The target is killer suppression protein HigA, from the FCB group: MKITYKNKKLEKSLTDDKELIKTYGELAKKIKQRVKELTEADSLLVISQLPALRLHPYKGNRIGEWSIDIKENWRIIFEIAQDPIPKQDGGGVNLLLITAIEVVSVEDPH

The starting binder is a nanobody, numbered sequentially along its chain: QVQLQESGGGLVQAGGSLRLSCAASGSVSNIKFMGWYRQAPGKQREFVAISSKTMNVYAGSVKGRFTISRDNAKNTVYLQMNSLEPEDTAVYYCNVVWEDRQYWGQGTQVTVSA

Predicted structure:
Amino acid sequence: MKITYKNKKLEKSLTDDKELIKTYGELAKKIKQRVKELTEADSLLVISQLPALRLHPYKGNRIGEWSIDIKENWRIIFEIAQDPIPKQDGGGVNLLLITAIEVVSVEDPH
Amino acid sequence: QVQLQESGGGLVQAGGSLRLSCAASGSVSNIKFMGWYRQAPGKQREFVAISSKTMNVYAGSVKGRFTISRDNAKNTVYLQMNSLEPEDTAVYYCNVVWEDRQYWGQGTQVTVSA
């Protein structure tokens, strides 16, 4: 998919191997794997078929944000970078047509 | 406008094989995704397999048993279904994404008897 980042600091921390290790330490290997999976996937449907990632949308005050698992409680948070957001009949997001996302954070929600 | 012609469904005993075909016609080029969904009676339509230009992706329930392939010169997608189980019984729908729009076939029945 086309991957953009909320800011340059976040982008560098996820795409430059030296900054990735410096920022995330022992999580760096798994984060690199997750970014590769996001990059190589042709749509968000592909990501939904990876059980370990547990792709899901957030609700409430985080509506519009999506999560995939890194390891333990750590997550990559992103938004759909398409406007209008592709919908299926019945109004849900059409995962097959999602081909661009923007990463907004890497976080441990606890 | 894209028109889809599905074929290859039928009745087969458990452990058997079928091959589905779907040809896309019209003035279409550079089809982004071609694939298959299925719907069993009383259930929602579910993802089976999708093929892009770079990758093939399978639902977990069919991985290792089903193989998707496409012939871009003929705008045709195939689903080779091996080791069929009664749980694979469904109407199988061809799905094509062209110019960021989805197109669906009419469906072909696959019935797997014990």

The site combines the target's helical residues Glu40, Leu45, Val46, Gln49, Leu96 and Leu97 with its loop residues Ala41, Asp42, Ser43, Asn94 and Thr99. The nanobody meets it with all three CDRs and its framework Phe47. Every structure and binding effect here is computed, not measured. All changes are to the binder, and each variant is built on and compared with the running best, initially the starting design.

The first variant pairs Lys32Leu in CDR1 with Asp100Val in CDR3, replacing residues that graze the target's Thr99 and Leu97, respectively. The pair severely compromises predicted affinity. No reliable pose emerges, and such faint original contacts do not explain why.

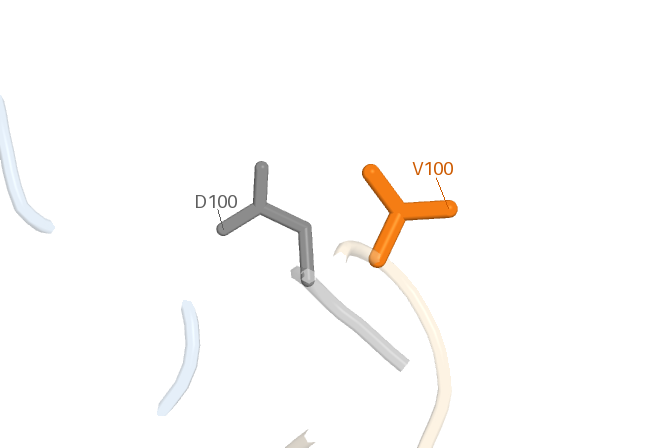
Asp100Val on the earlier pose, with the old side chain gray, the new one orange and no target residue (blue in these close-ups) near enough to draw. Here and below, any dashes link polar atoms that lie close in one sampled model; the discussion ignores those that don't recur across predictions.

Ser52Arg and Ala59Pro both alter CDR2, where Ser52 hydrogen-bonds to the target's Asp42 and Ala59 brushes its Gln49. Predicted binding worsens sharply. The complex cannot be placed with confidence. Arginine could pair with aspartate but may be too long here, and proline may strain the backbone.

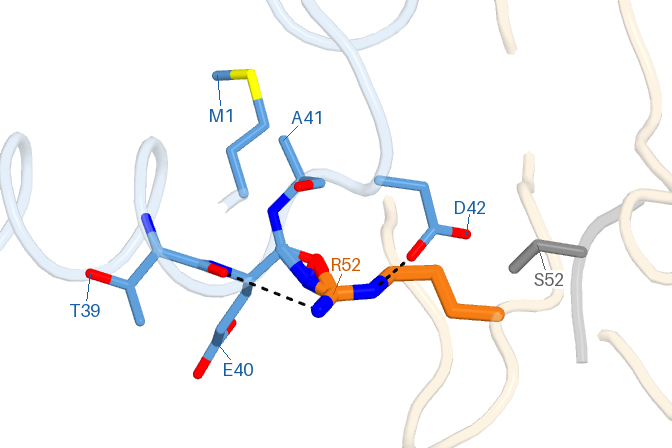
Ser52Arg beside target residues Met1, Thr39, Glu40, Ala41 and Asp42.

Ile50Val, Val97Ala and Gln102Arg come together. Ile50 rests against the target's Leu96, Val97 against both its leucines 96 and 97, and Gln102 against its Leu97 while hydrogen-bonding to its Asn94. The binder is expected to hold far less firmly, and its pose is uncertain. Shrinking two hydrophobic side chains may leave the leucines poorly covered, though the arginine could also be responsible.

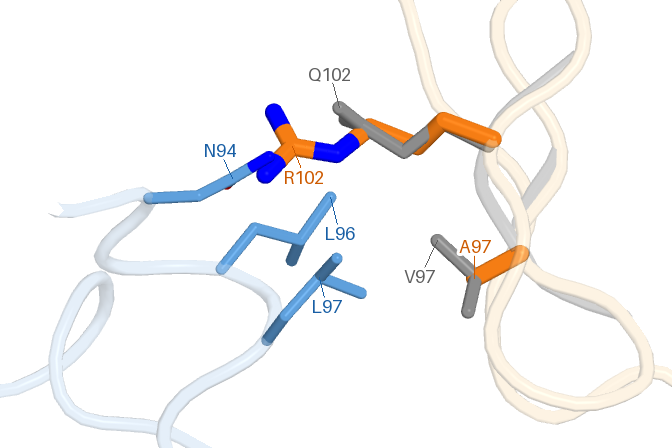
Gln102Arg and Val97Ala on the earlier pose, with target Asn94, Leu96 and Leu97.

Val57Ile lengthens a CDR2 side chain lying against the target's Val46 and Gln49. The change greatly reduces predicted affinity and leaves no dependable pose. One added carbon has this effect, which suggests little spare room against the helix.

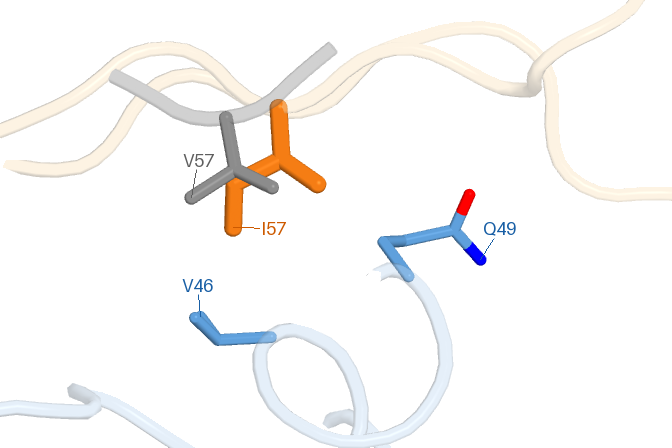
Val57Ile with target Val46 and Gln49.

Phe33Leu replaces a CDR1 ring spanning the target's Asp42, Ser43 and Leu96, while Thr54Ser trims a CDR2 hydrogen-bond partner of that Asp42. Modelled binding is much worse, with no settled pose. Serine keeps the hydroxyl, so losing the ring is the likelier cause, but the two are not separated.

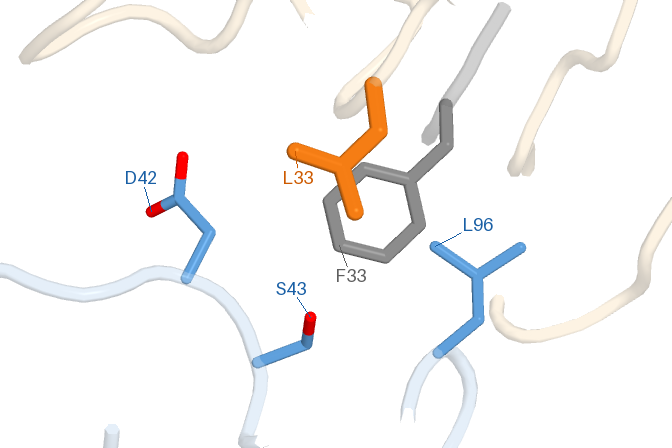
Phe33Leu with target Asp42, Ser43 and Leu96.

Val97Tyr puts a large ring where valine meets the target's Leu96 and Leu97. With it, the predicted hold is far weaker. No trustworthy pose forms, perhaps because tyrosine overfills a space suited to a compact side chain.

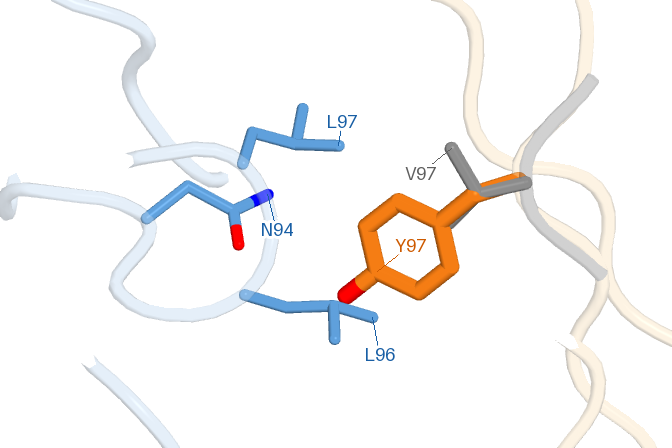
Val97Tyr on the earlier pose, with target Asn94, Leu96 and Leu97.

Phe33Ile changes only the ring over the target's Asp42, Ser43 and Leu96. It badly compromises computed affinity, and the pose is unresolved. Hydrophobicity alone appears insufficient, as a branched chain probably cannot cover the same surface as a flat ring.

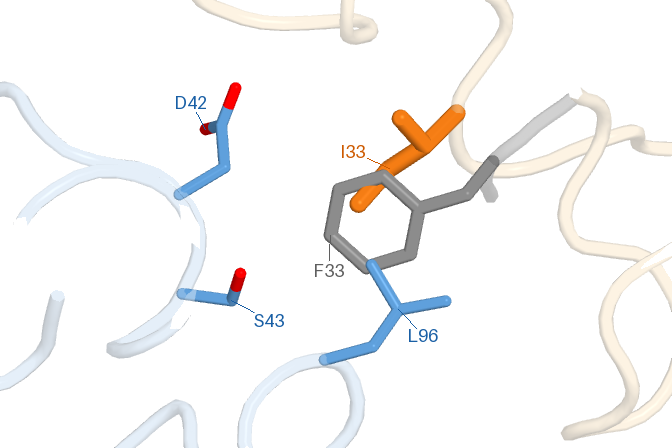
Phe33Ile with target Asp42, Ser43 and Leu96.

Phe33Trp enlarges that ring, alongside Met55Gln and Val57Ile in CDR2. Met55 lies against the target's Ala41, Asp42 and Val46, and Val57 against its Val46 and Gln49. Predicted binding falls steeply, without a credible pose. Val57Ile does as much by itself, so little can be inferred about the other two.

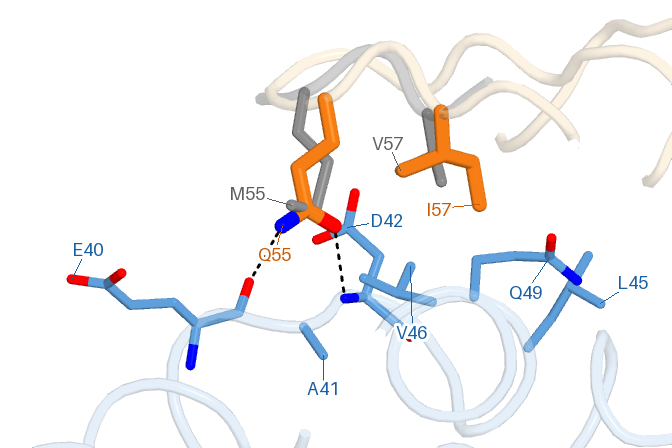
Met55Gln and Val57Ile with target residues including Ala41, Asp42, Val46 and Gln49.

Ser52Arg and Val97Phe add bulk at the hydrogen bond to the target's Asp42 and at the contact with its two leucines. The binder is expected to grip far more weakly. Its placement is again uncertain, and crowding at either position is plausible.

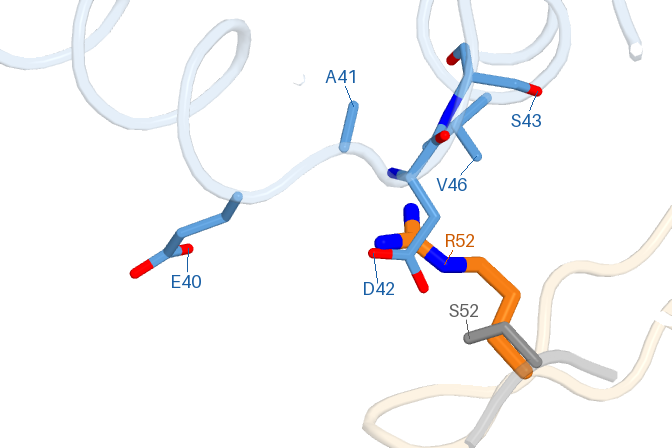
Ser52Arg on the earlier pose, with target Glu40, Ala41, Asp42, Ser43 and Val46.

Phe33Tyr and Ser52Pro alter two residues that both contact the target's Asp42. Together they cut predicted affinity drastically and give no reliable pose. Proline lacks serine's hydrogen-bonding hydroxyl, while tyrosine adds one that may not fit, so either could be the cause.

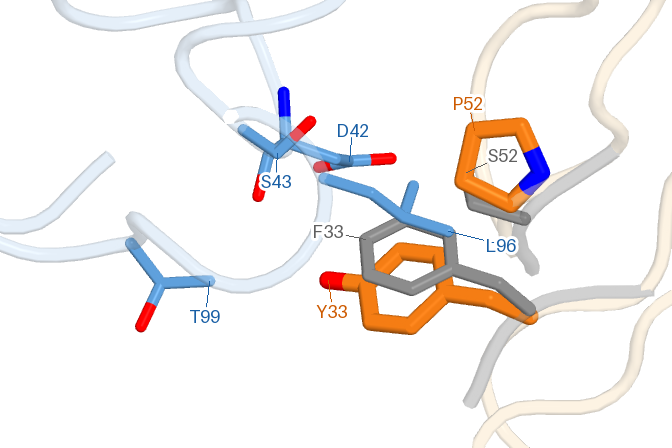
Phe33Tyr and Ser52Pro on the earlier pose, with target Asp42, Ser43, Leu96 and Thr99.

Ile50Leu and Ser52Thr reshape the CDR2 residues that meet the target's Leu96 and Asp42, respectively. Predicted binding improves, and this becomes the running best. Leu50 keeps the leucine contact, Thr52 keeps the hydrogen bond, and the binder's Gln102 now also reaches the target's Leu96. The pair probably refines the fit while preserving the chemistry, though neither change can be credited alone.

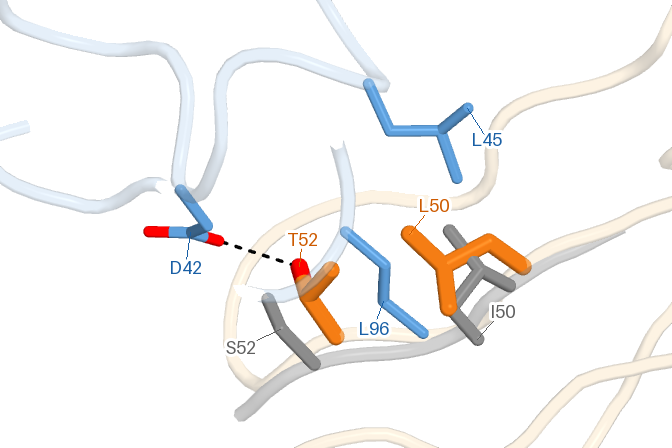
Ile50Leu and Ser52Thr with target Asp42, Leu45 and Leu96.

Phe33Asn puts a small amide in place of the ring over the target's Asp42, Ser43 and Leu96. The modelled hold is far weaker. Asn33 hydrogen-bonds to the target's Asp42 and Glu40 backbone, but the pose shifts. The binder's Tyr37 and Phe47 pick up the target's Leu96 and Val46, respectively, Leu50 moves from that leucine to Asp42, and Thr52 loses Asp42 altogether. The new bonds apparently cannot replace the arrangement the ring supports.

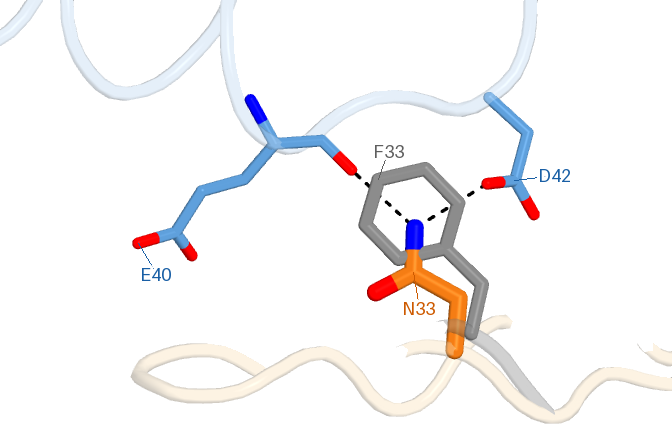
Phe33Asn with target Glu40 and Asp42, the old binder laid onto the new pose.

Tyr58Asp in CDR2 and Asp100Tyr in CDR3 replace residues that only skim the target's Gln49 and Leu97, respectively. They lower predicted affinity. Asp58 still skims its partner, Tyr100 makes no lasting contact, and the binder's Gln102 loses both its bond to the target's Asn94 and its contact with Leu96. A disturbed CDR3 may be the reason.

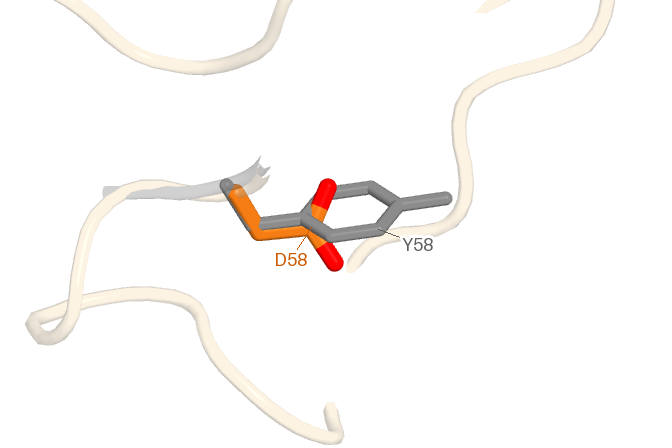
Tyr58Asp, with no target residue near enough to draw.

Asp100Ile changes only the aspartate near the target's Leu97. Computed binding worsens. Ile100 finds no steady partner, and the binder's Gln102 again leaves the target's Leu96. Aspartate may help shape the loop, which would fit all three replacements tried here.

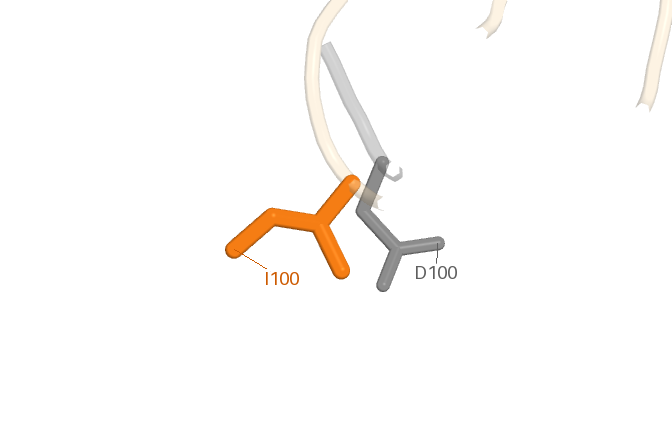
Asp100Ile, with no target residue near enough to draw.

Thr52Tyr and Met55Lys replace a hydrogen-bond partner of the target's Asp42 and a side chain now resting on its Val46. The binder is predicted to hold much less firmly, with no convincing pose. The ring may crowd the aspartate, or the charge may suit the valine poorly.

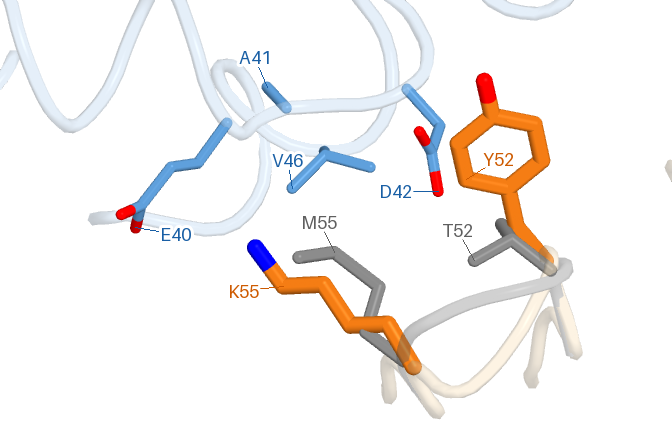
Thr52Tyr and Met55Lys on the earlier pose, with target Glu40, Ala41, Asp42 and Val46.

Asn56Thr, Tyr58Ala and Ala59His alter the edge of CDR2, where Asn56 has no steady contact and the other two graze the target's Gln49. They boost predicted affinity and join the running best. The new residues touch as lightly as the old, and the binder's Val57 loses the target's Val46, so the contacts do not explain the gain.

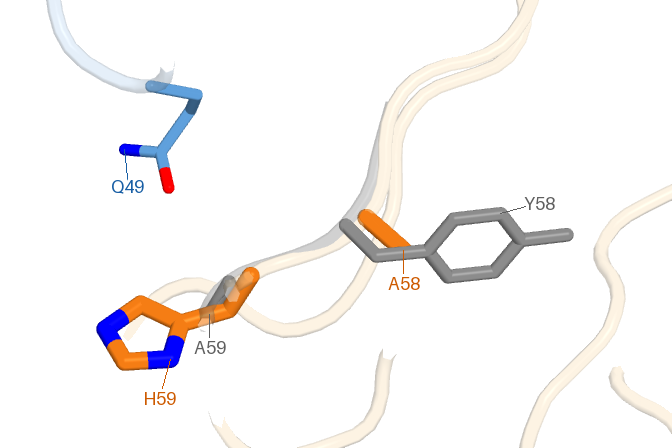
Tyr58Ala and Ala59His with target Gln49.

Asn95Asp adds a negative charge at the base of CDR3, where the asparagine just brushes the target's Leu96. Predicted binding improves, and the change is kept. Asp95 makes the same faint contact, leaving the reason unclear.

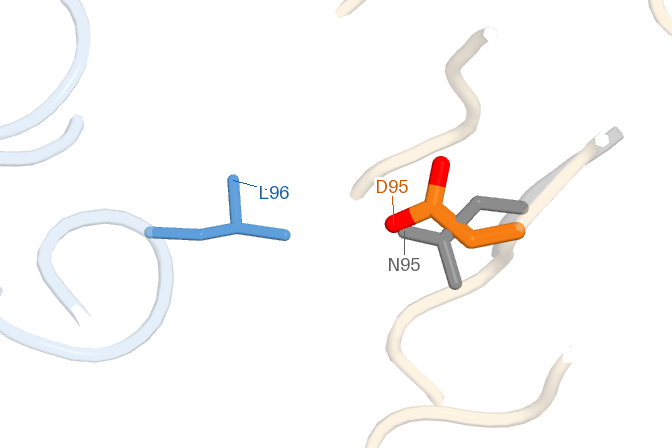
Asn95Asp with target Leu96.

The overall best carries Ile50Leu, Ser52Thr, Asn56Thr, Tyr58Ala, Ala59His and Asn95Asp. It has a confidently modelled interface and is predicted to bind far better than the start: QVQLQESGGGLVQAGGSLRLSCAASGSVSNIKFMGWYRQAPGKQREFVALSTKTMTVAHGSVKGRFTISRDNAKNTVYLQMNSLEPEDTAVYYCDVVWEDRQYWGQGTQVTVSA

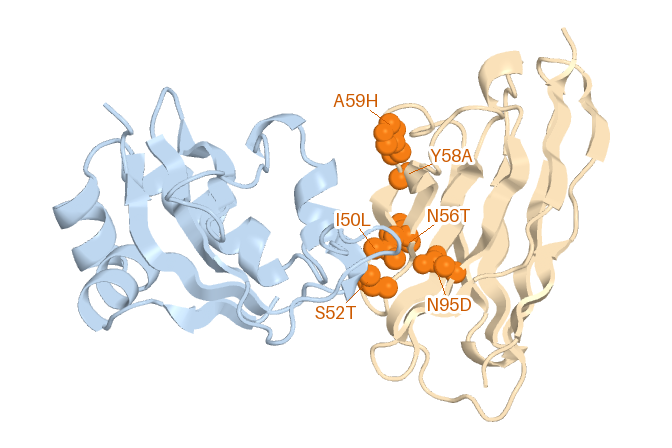
The final complex, with the target pale blue, the binder pale orange and side chains that differ from the start as orange spheres.

Against this target, the predictions favor small hydroxyl residues at binder positions 52 and 54, both threonine in the best design, hydrogen-bonding to the target's Asp42. They favor phenylalanine at 33, spanning the target's Asp42, Ser43, Leu96 and Thr99, with aliphatic Leu50 and compact Val97 against the target's leucine patch. The binder's Phe47, Met55 and Val57 cover the target's helix at Leu45, Val46 and Gln49, and its Gln102 supplies an amide for the target's Asn94. Phe47 is never varied, and positions 54, 55 and 102 change only in combination, so their needs are less certain.

The predictions argue against giving up the ring at binder position 33, enlarging Val57 or Val97, or making Asp100 hydrophobic. Bulk or proline at 52 also looks unfavorable, though it is tested only alongside other changes. The modelled gains come from conservative swaps in the core and from lightly touching positions at its rim, including aspartate at 95.